Researcher: The target is a DUF4248 domain-containing protein from Parabacteroides.

Target sequence: MEQKAFVIRAYGVGELAGLYNPHLSHRGAVMQLRRWINHHGILKEKLAALGYHPGIRCFTPKQVACIVEHLGEP

Starting nanobody, numbered sequentially along the chain: QVKLEESGGGSVQTGGSLRLTCAASGRTGDLAIMGWFRQAPGKEREFVSGINLFVGRTGYADSVKGRFTISRDNAKNTVDLQMNSLKPEDTAIYYCAAANPARRLSREEDADYWGQGTQVTVSS

Co-folded model of the target and the binder:
């Protein structure tokens, strides 16, 4: 069994997106994470309540926890 | 509401292969994980395999690892289970399961939605 521990903390949007899609370009990974958020209605609502909007540069720890809860760990 | 429908079950001899398909319909946009459980006569329903619908990470019960492969088609809202090298002990009713939150789908109580089941019979 091989494990990588994922830590809940603040992440740059590109940093987290790259963890979710490590084989995509920086821009591609960011766009894919945004697509997942937009299409997951519950996640989108909860993130907005936590201050998310498409123009943010960083996710707060609470936003990261919310993302991981709904999309799974990278 | 989400509806899950299984197909592809049937009878096969030991060493054979079957491919199960689960089609999801309804409010599928919030589903995070789909997978398969099975129940043999007189036994508890047990986890077989699961796939995260966003990340694509897969998981398998030890008893099927290396023989079964789970895959997804998000455009069709389907998840397939390719079952190779089948053994008589794989005989069971196979159930599709799905969950909204991205929890581990490893226990019966983790699933939010269930299909009706499809019979798989592996003869000697």
């Amino acid at each position: 069994m091989e494990q990588k521990a994922f830590v809940i903390r603040a992440y740059g949007v590109g940093e987290l997106a790259g963890l979710y899609n490590p084989h995509l370009s920086h821009r591609g990974a960011v766009m894919q994470l945004r697509r997942w958020i937009n299409h997951h209605g519950i996640l989108k609502e909860k993130l907005a309540a936590l201050g998310y909007h498409p123009g943010i540069r960083c996710f707060t720890p609470k936003q990261v926890a919310c993302i991981v809860e709904h999309l799974g760990e990278p | 509401q989400v509806k899950l429908e299984e197909s592809g079950g049937g009878s096969v001899q030991t060493g054979g292969s079957l491919r199960l398909t689960c089609a999801a319909s309804g409010r599928t946009g919030d589903l995070a994980i789909m997978g398969w459980f099975r129940q043999a006569p007189g036994k508890e329903r047990e986890f077989v395999s699961g796939i995260n619908l966003f990340v694509g990470r897969t998981g398998y019960a030890d008893s099927v690892k290396g023989r079964f492969t789970i895959s997804r088609d998000n455009a069709k809202n389907t998840v397939d289970l390719q079952m190779n090298s089948l053994k008589p002990e794989d005989t069971a009713i196979y159930y599709c399961a799905a969950a909204n939150p991205a929890r581990r789908l490893s226990r019966e109580e983790d699933a939010d939605y269930w299909g009706q089941g499809t019979q798989v019979t592996v003869s000697s």

Modeller: All structures and binding effects here are computer predictions, not measurements.

Researcher: Is Ala102Thr, in the nanobody's CDR3, predicted to improve on the starting design?

Modeller: No, it is a step backward. Threonine adds a hydroxyl and a branch near the backbone, but neither design settles reliably on the target, so no contacts explain the drop.

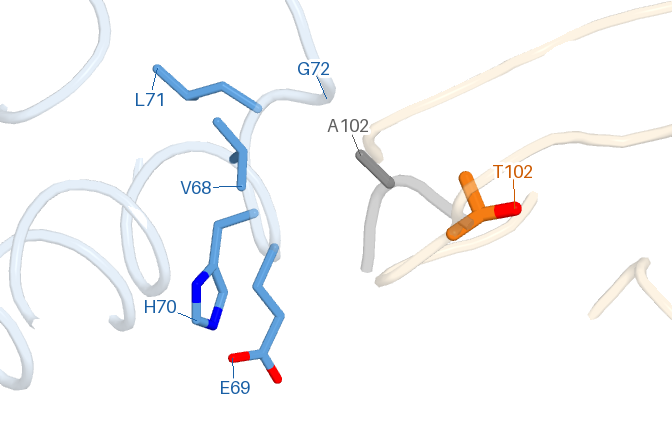
Ala102Thr near target Glu69, His70 and Leu71, with the old side chain gray, the new one orange and target residues blue. Throughout, dashed lines are the polar contacts of just the one model drawn; the text goes by what most predictions agree on, which may be fewer bonds.

Researcher: How does predicted affinity change with Ala102Gly?

Modeller: It falls. Glycine removes the methyl group and frees the backbone, but the placement remains too uncertain to say why that hurts. The starting design stays the parent.

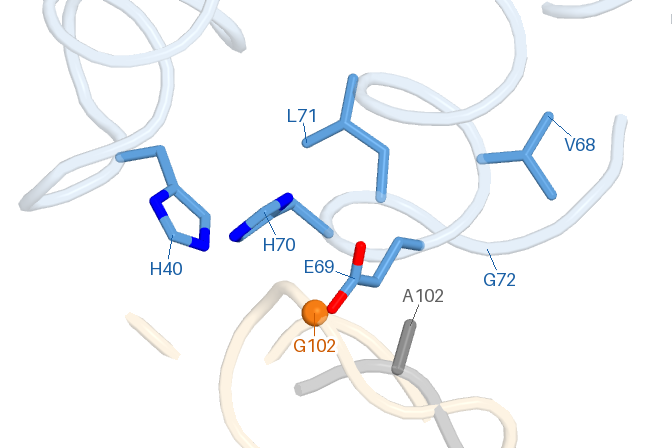
Ala102Gly near target His40, Glu69, His70 and Leu71.

Researcher: Should Phe54Ala, in CDR2, be considered a predicted downgrade?

Modeller: Yes, a downgrade. Losing an aromatic ring could cost packing surface, though that is a guess without a dependable pose for either design.

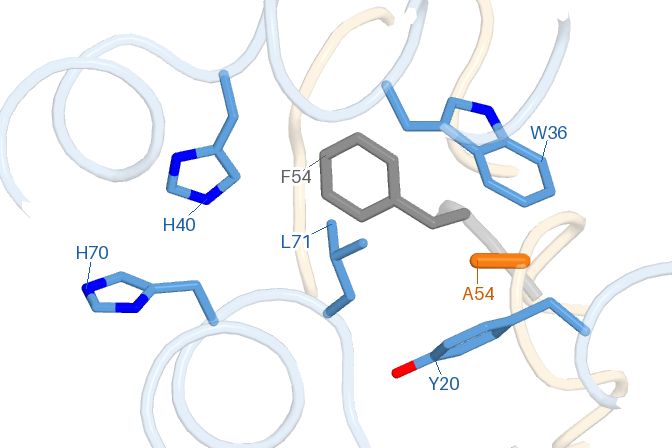
Phe54Ala near target Tyr20, Trp36, His40 and Leu71.

Researcher: Is Asn100Ser, in CDR3, expected to beat the parent?

Modeller: Yes, by a wide margin. A credible pose emerges, with the backbone of Ser100 hydrogen-bonding to the target's His40. Since the bond uses the main chain, the benefit may come from shedding asparagine's amide and letting the loop settle. This mutant becomes the parent.

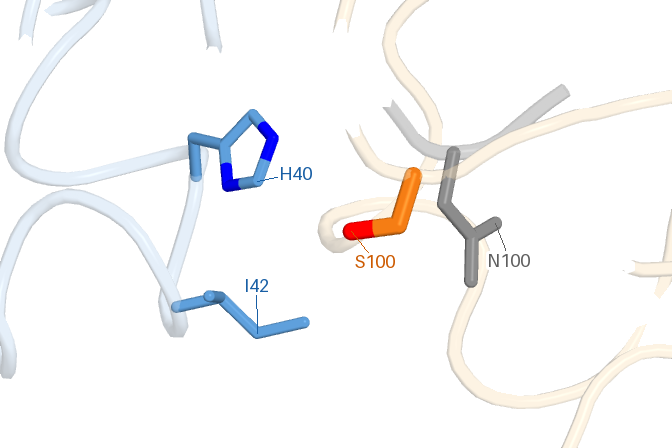
Asn100Ser with target His40 and Ile42.

Researcher: What does Asn52Ser, in CDR2, do to predicted affinity?

Modeller: It falls sharply. The parent's Asn52 hydrogen-bonds to the backbone of the target's Leu71, whereas the mutant has no trustworthy pose. Serine is also polar, but perhaps too short to make that bond.

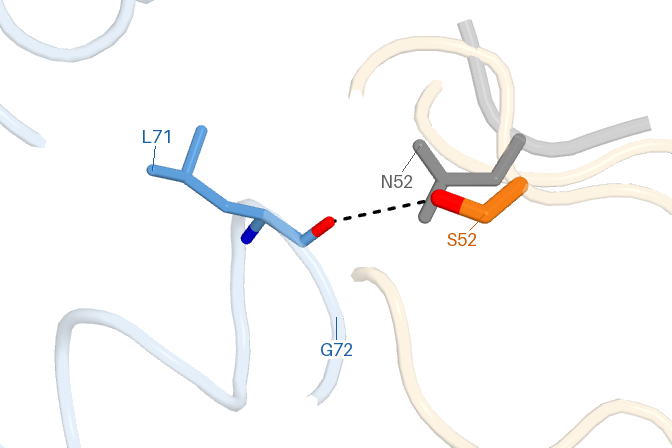
Asn52Ser with target Leu71 and Gly72.

Researcher: Is Pro101Ser, in CDR3, a downgrade in the predictions?

Modeller: No, an upgrade, and it carries forward. Proline only grazes the target's Glu69 and His70. Serine hydrogen-bonds to both the backbone and side chain of that glutamate, and the nanobody's Arg103 gains a salt bridge to it too. Proline has no hydrogen-bond donor, so serine probably suits this acidic spot better.

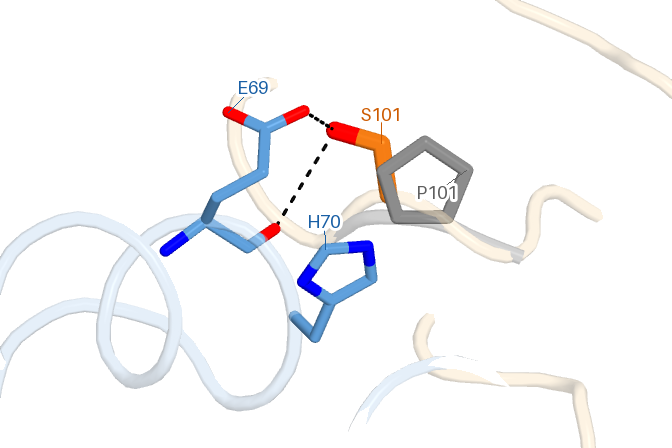
Pro101Ser with target Glu69 and His70.

Researcher: On this parent, is Ala102Gly a predicted improvement?

Modeller: Yes, an improvement. Alanine rests against the target's His70 and Leu71 and makes a backbone-to-backbone hydrogen bond with its Glu69. Glycine gives up the packing, keeps the bond and adds another to the His70 backbone, perhaps by letting the chains draw closer. The same swap hurt the starting design, so its value seems to depend on the serines now preceding it. Gly102 joins the parent.

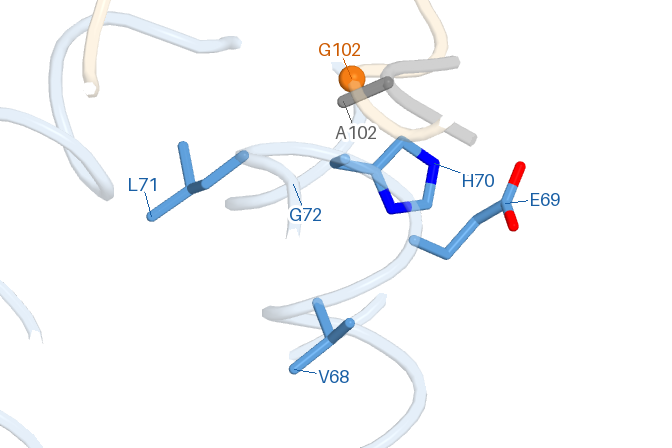
Ala102Gly with target Glu69, His70 and Leu71.

Researcher: What happens to predicted affinity with Leu31His in CDR1 plus Phe54Val in CDR2?

Modeller: It drops steeply, and the pose becomes uncertain. The parent's Leu31 only brushes the target's His40, while Phe54 nestles against the target's Trp36, His39, His40 and Leu71. Valine is probably too small for that largely aromatic patch, which fits the earlier alanine result, but either swap could be responsible.

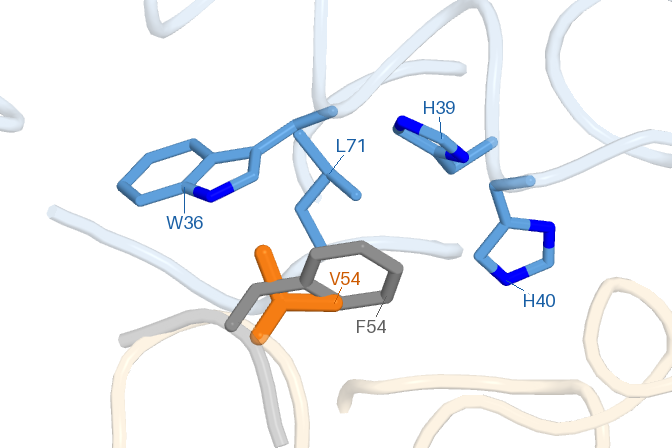
Phe54Val with target Trp36, His39, His40 and Leu71.

Researcher: Does Asn52Val count as a predicted downgrade?

Modeller: Yes, a large one. Valine lies against the target's Leu71 but cannot replace asparagine's hydrogen bond, and the pose shifts. The nanobody's Asp30 loses hold of target His40 and Ile42, and its Val55 moves from target Tyr20 to Trp36. Arg57 now meets target Tyr20 and Gly102 bonds with the target's Gly72 backbone, apparently without compensating. Asn52 seems to hold the nanobody in register.

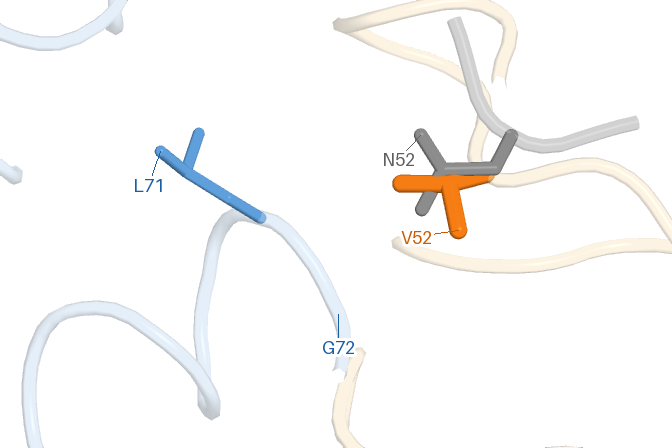
Asn52Val with target Leu71 and Gly72.

Researcher: Is Asp30Asn in CDR1 together with Gly102Arg expected to improve on the parent?

Modeller: No, it is a big step backward, with no reliable pose. In the parent, Asp30 leans on the target's Ile42 and bonds through its backbone to target His40, while Gly102 pairs with the target's backbone at Glu69 and His70. Arginine may crowd that close approach, but its effect cannot be separated from losing the charge of Asp30.

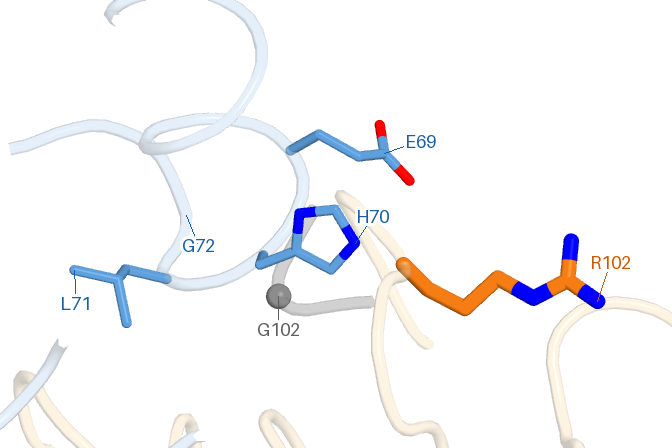
Gly102Arg, with the mutant laid onto the parent's pose, near target Glu69, His70, Leu71 and Gly72.

Researcher: How does predicted affinity respond to Asp30Tyr?

Modeller: It falls a long way. Tyrosine still sits against the target's Ile42, but the backbone hydrogen bond to target His40 disappears. A large neutral ring may suit this position less than a short acid, though the contacts leave the cause open.

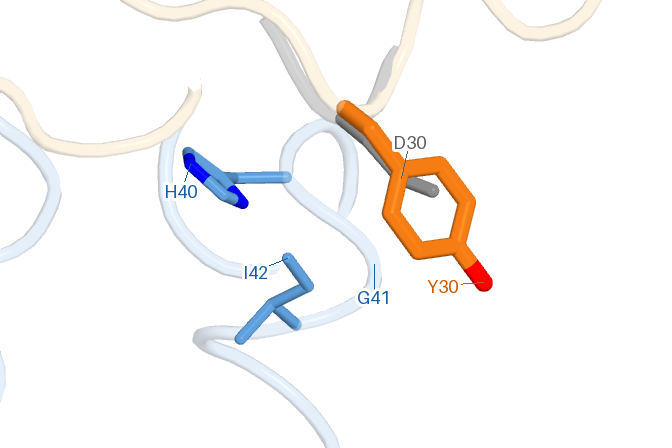
Asp30Tyr with target His40, Gly41 and Ile42.

Researcher: Is Gly29Ser, in CDR1, a predicted downgrade?

Modeller: No, essentially a lateral move, so the parent stays. Both residues merely skim the target's His39, His40 and Gly41. The nanobody's Asp30 loses its backbone bond to target His40 here too, which suggests that bond alone doesn't account for the tyrosine result.

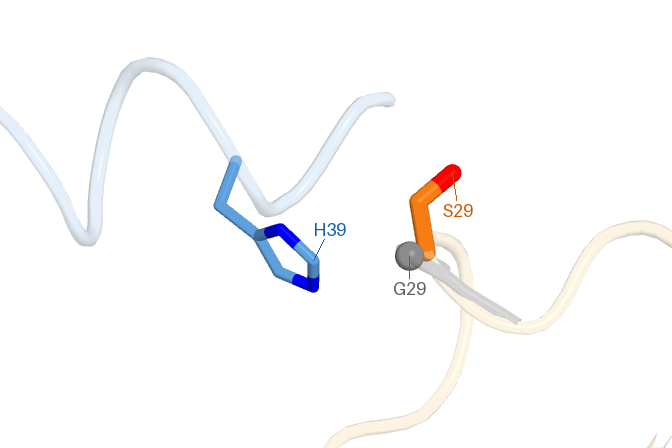
Gly29Ser with target His39.

Researcher: Do the predictions favor Asp30Gly plus Ser100Pro over the parent?

Modeller: No, the pair is much worse. Both positions keep their backbone hydrogen bonds to the target's His40, but glycine loses aspartate's contact with target Ile42. Glycine might loosen CDR1 and proline might constrain CDR3, and this mutant can't distinguish those possibilities.

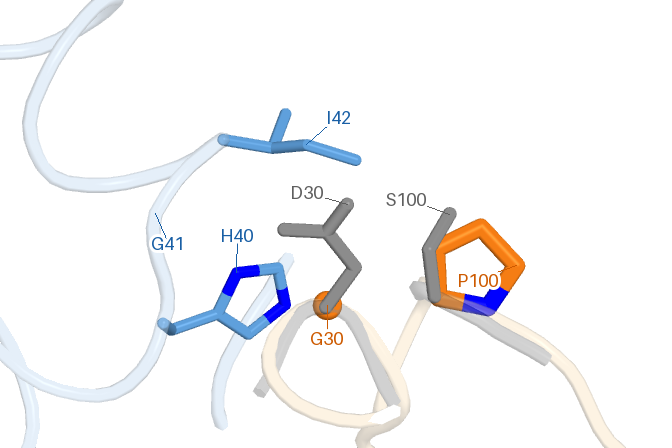
Ser100Pro and Asp30Gly with target His40, Gly41 and Ile42.

Researcher: What is the predicted effect on affinity of Gly29Asn with Val55Leu in CDR2?

Modeller: It rises. Asn29 lies against the target's His39, which glycine hardly reached. Leu55 keeps valine's contact with target Tyr20 and extends to target Trp36 and Gly72, as a longer hydrophobic side chain can. Fuller packing is the likely reason, though neither swap can take the credit alone. Both enter the parent.

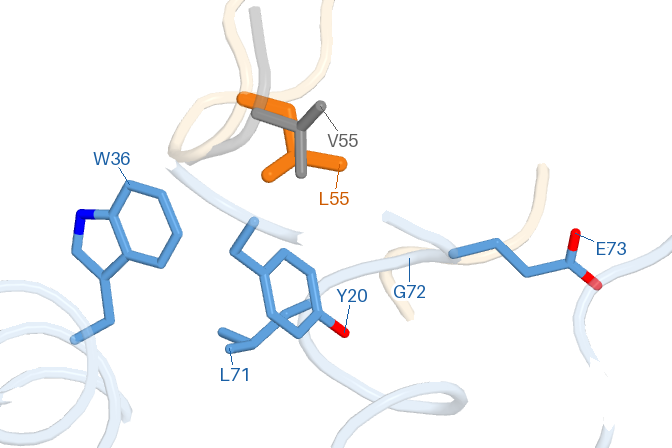
Val55Leu with target Tyr20, Trp36 and Gly72.

Researcher: Should Leu31Tyr with Arg103Pro, in CDR3, be considered a predicted downgrade?

Modeller: Yes, a severe one. Tyr31, like leucine, scarcely meets the target's His40. Arg103 packs and forms a salt bridge with the target's Glu69, whereas proline only brushes target Val68, Glu69 and Gly72. The nanobody's Ser101 also loses both bonds to that glutamate, although Asn29 gains one to the target's His39 backbone. The weakened grip on Glu69 is the likelier cause, but the swaps are not tested separately.

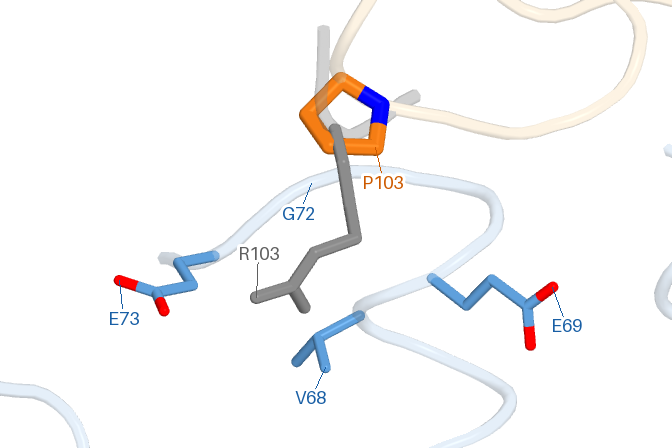
Arg103Pro with target Val68, Glu69 and Gly72.

Researcher: Is Asn52Phe expected to be an improvement?

Modeller: No, a major step backward. The ring rests on the target's Gly72, and the bond to its Leu71 backbone is gone. CDR3 suffers too: Ser100 loses its bond to target His40, Ser101 to the Glu69 backbone, and Gly102 to the His70 backbone. Serine, valine and phenylalanine all fare badly, suggesting that this position needs both the reach and the polarity of asparagine.

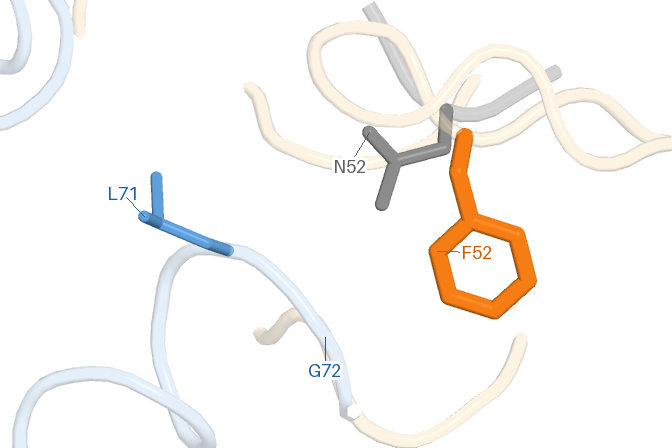
Asn52Phe with target Leu71 and Gly72.

Researcher: How does predicted affinity change with Ser100Pro alone?

Modeller: It holds about steady, and the parent keeps serine. Proline preserves the backbone bond to the target's His40 and adds contact with its Ile42, while the nanobody's Asn29 gains a hydrogen bond to target His39. The serine hydroxyl therefore looks dispensable. This also points toward Asp30Gly as the trouble in the earlier pair, although the parent has changed since then.

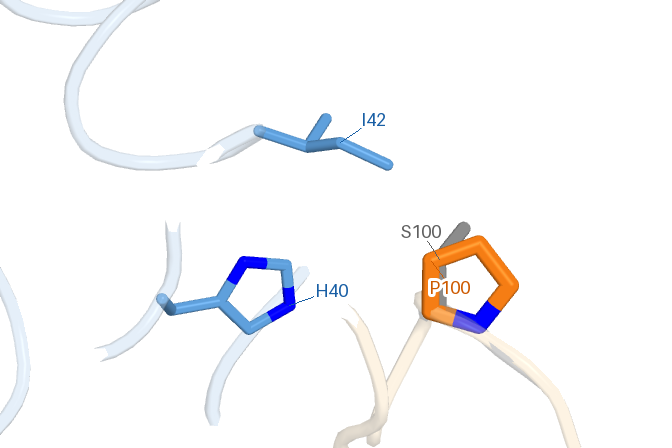
Ser100Pro with target His40 and Ile42.

Researcher: Is Arg57Trp in CDR2, combined with Gly102Ile, a predicted downgrade?

Modeller: Yes, a substantial one. Trp57 trades arginine's hydrogen bond to the target's Glu73 backbone for packing on target Gly72 and Glu73. Ile102 lies against target Leu71 and Gly72 and keeps the backbone bond with Glu69, but loses the one with His70. The nanobody's Ser101 now touches target Glu69 without bonding, while Asp30 gains bonds to the target's backbone at Gly41 and Ile42. Added bulk seems to disrupt the polar contacts around the target's Glu69, but either swap could contribute.

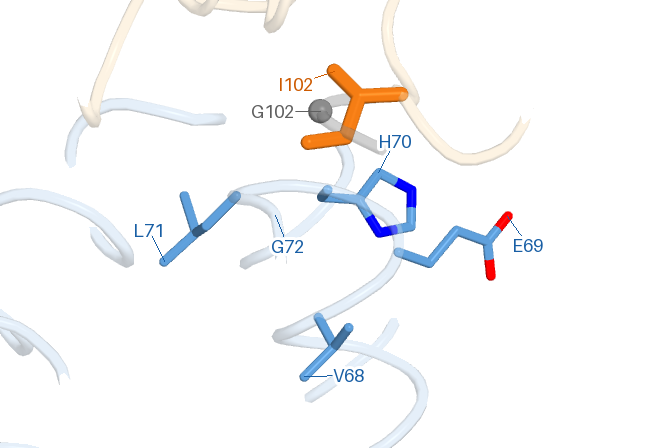
Gly102Ile with target Glu69, His70, Leu71 and Gly72.

Researcher: Which design comes out best overall?

Modeller: The one carrying Gly29Asn, Val55Leu, Asn100Ser, Pro101Ser and Ala102Gly. It is predicted to bind far better than the start, with a confidently modelled interface.

Final sequence: QVKLEESGGGSVQTGGSLRLTCAASGRTNDLAIMGWFRQAPGKEREFVSGINLFLGRTGYADSVKGRFTISRDNAKNTVDLQMNSLKPEDTAIYYCAAASSGRRLSREEDADYWGQGTQVTVSS

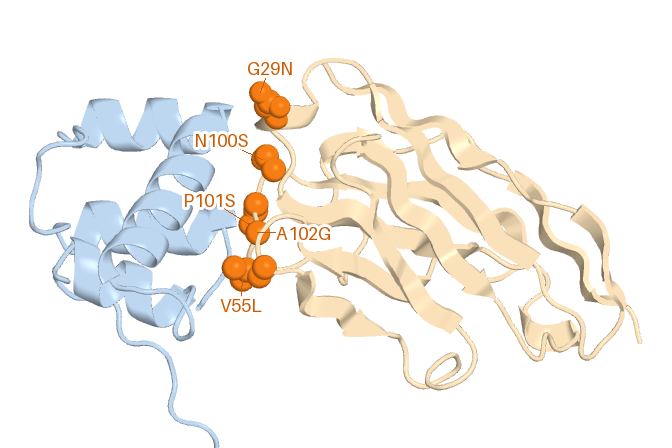
The final complex, with the target pale blue, the nanobody pale orange and side chains that differ from the start as orange spheres.

Researcher: What does this target want from a binder?

Modeller: The predictions favor hydrogen bonds along the target's stretch from Glu69 to Glu73, where a helix runs into a loop. In CDR3, that means a small donor, Ser101, and a positive Arg103 for target Glu69, with Gly102 between them pairing backbone to backbone. In CDR2, Asn52 bonds to the target's backbone at Leu71 and Arg57 at Glu73.

They also favor hydrophobic packing beside those bonds: an aromatic Phe54 against target Trp36, His39, His40 and Leu71, and Leu55 against target Tyr20 and Trp36. Around the target's His39 to Ile42, the preferred nanobody residues are Asn29, Asp30 and a compact serine or proline at 100. The support for positions 29, 55, 57 and 103 comes from paired swaps, so it is less certain.

They disfavor replacing the nanobody's Asn52 or Asp30, shrinking Phe54, and returning to asparagine at 100 or proline at 101. Bulk at 102 and proline at 103 also look risky, though the large losses there involve a second swap.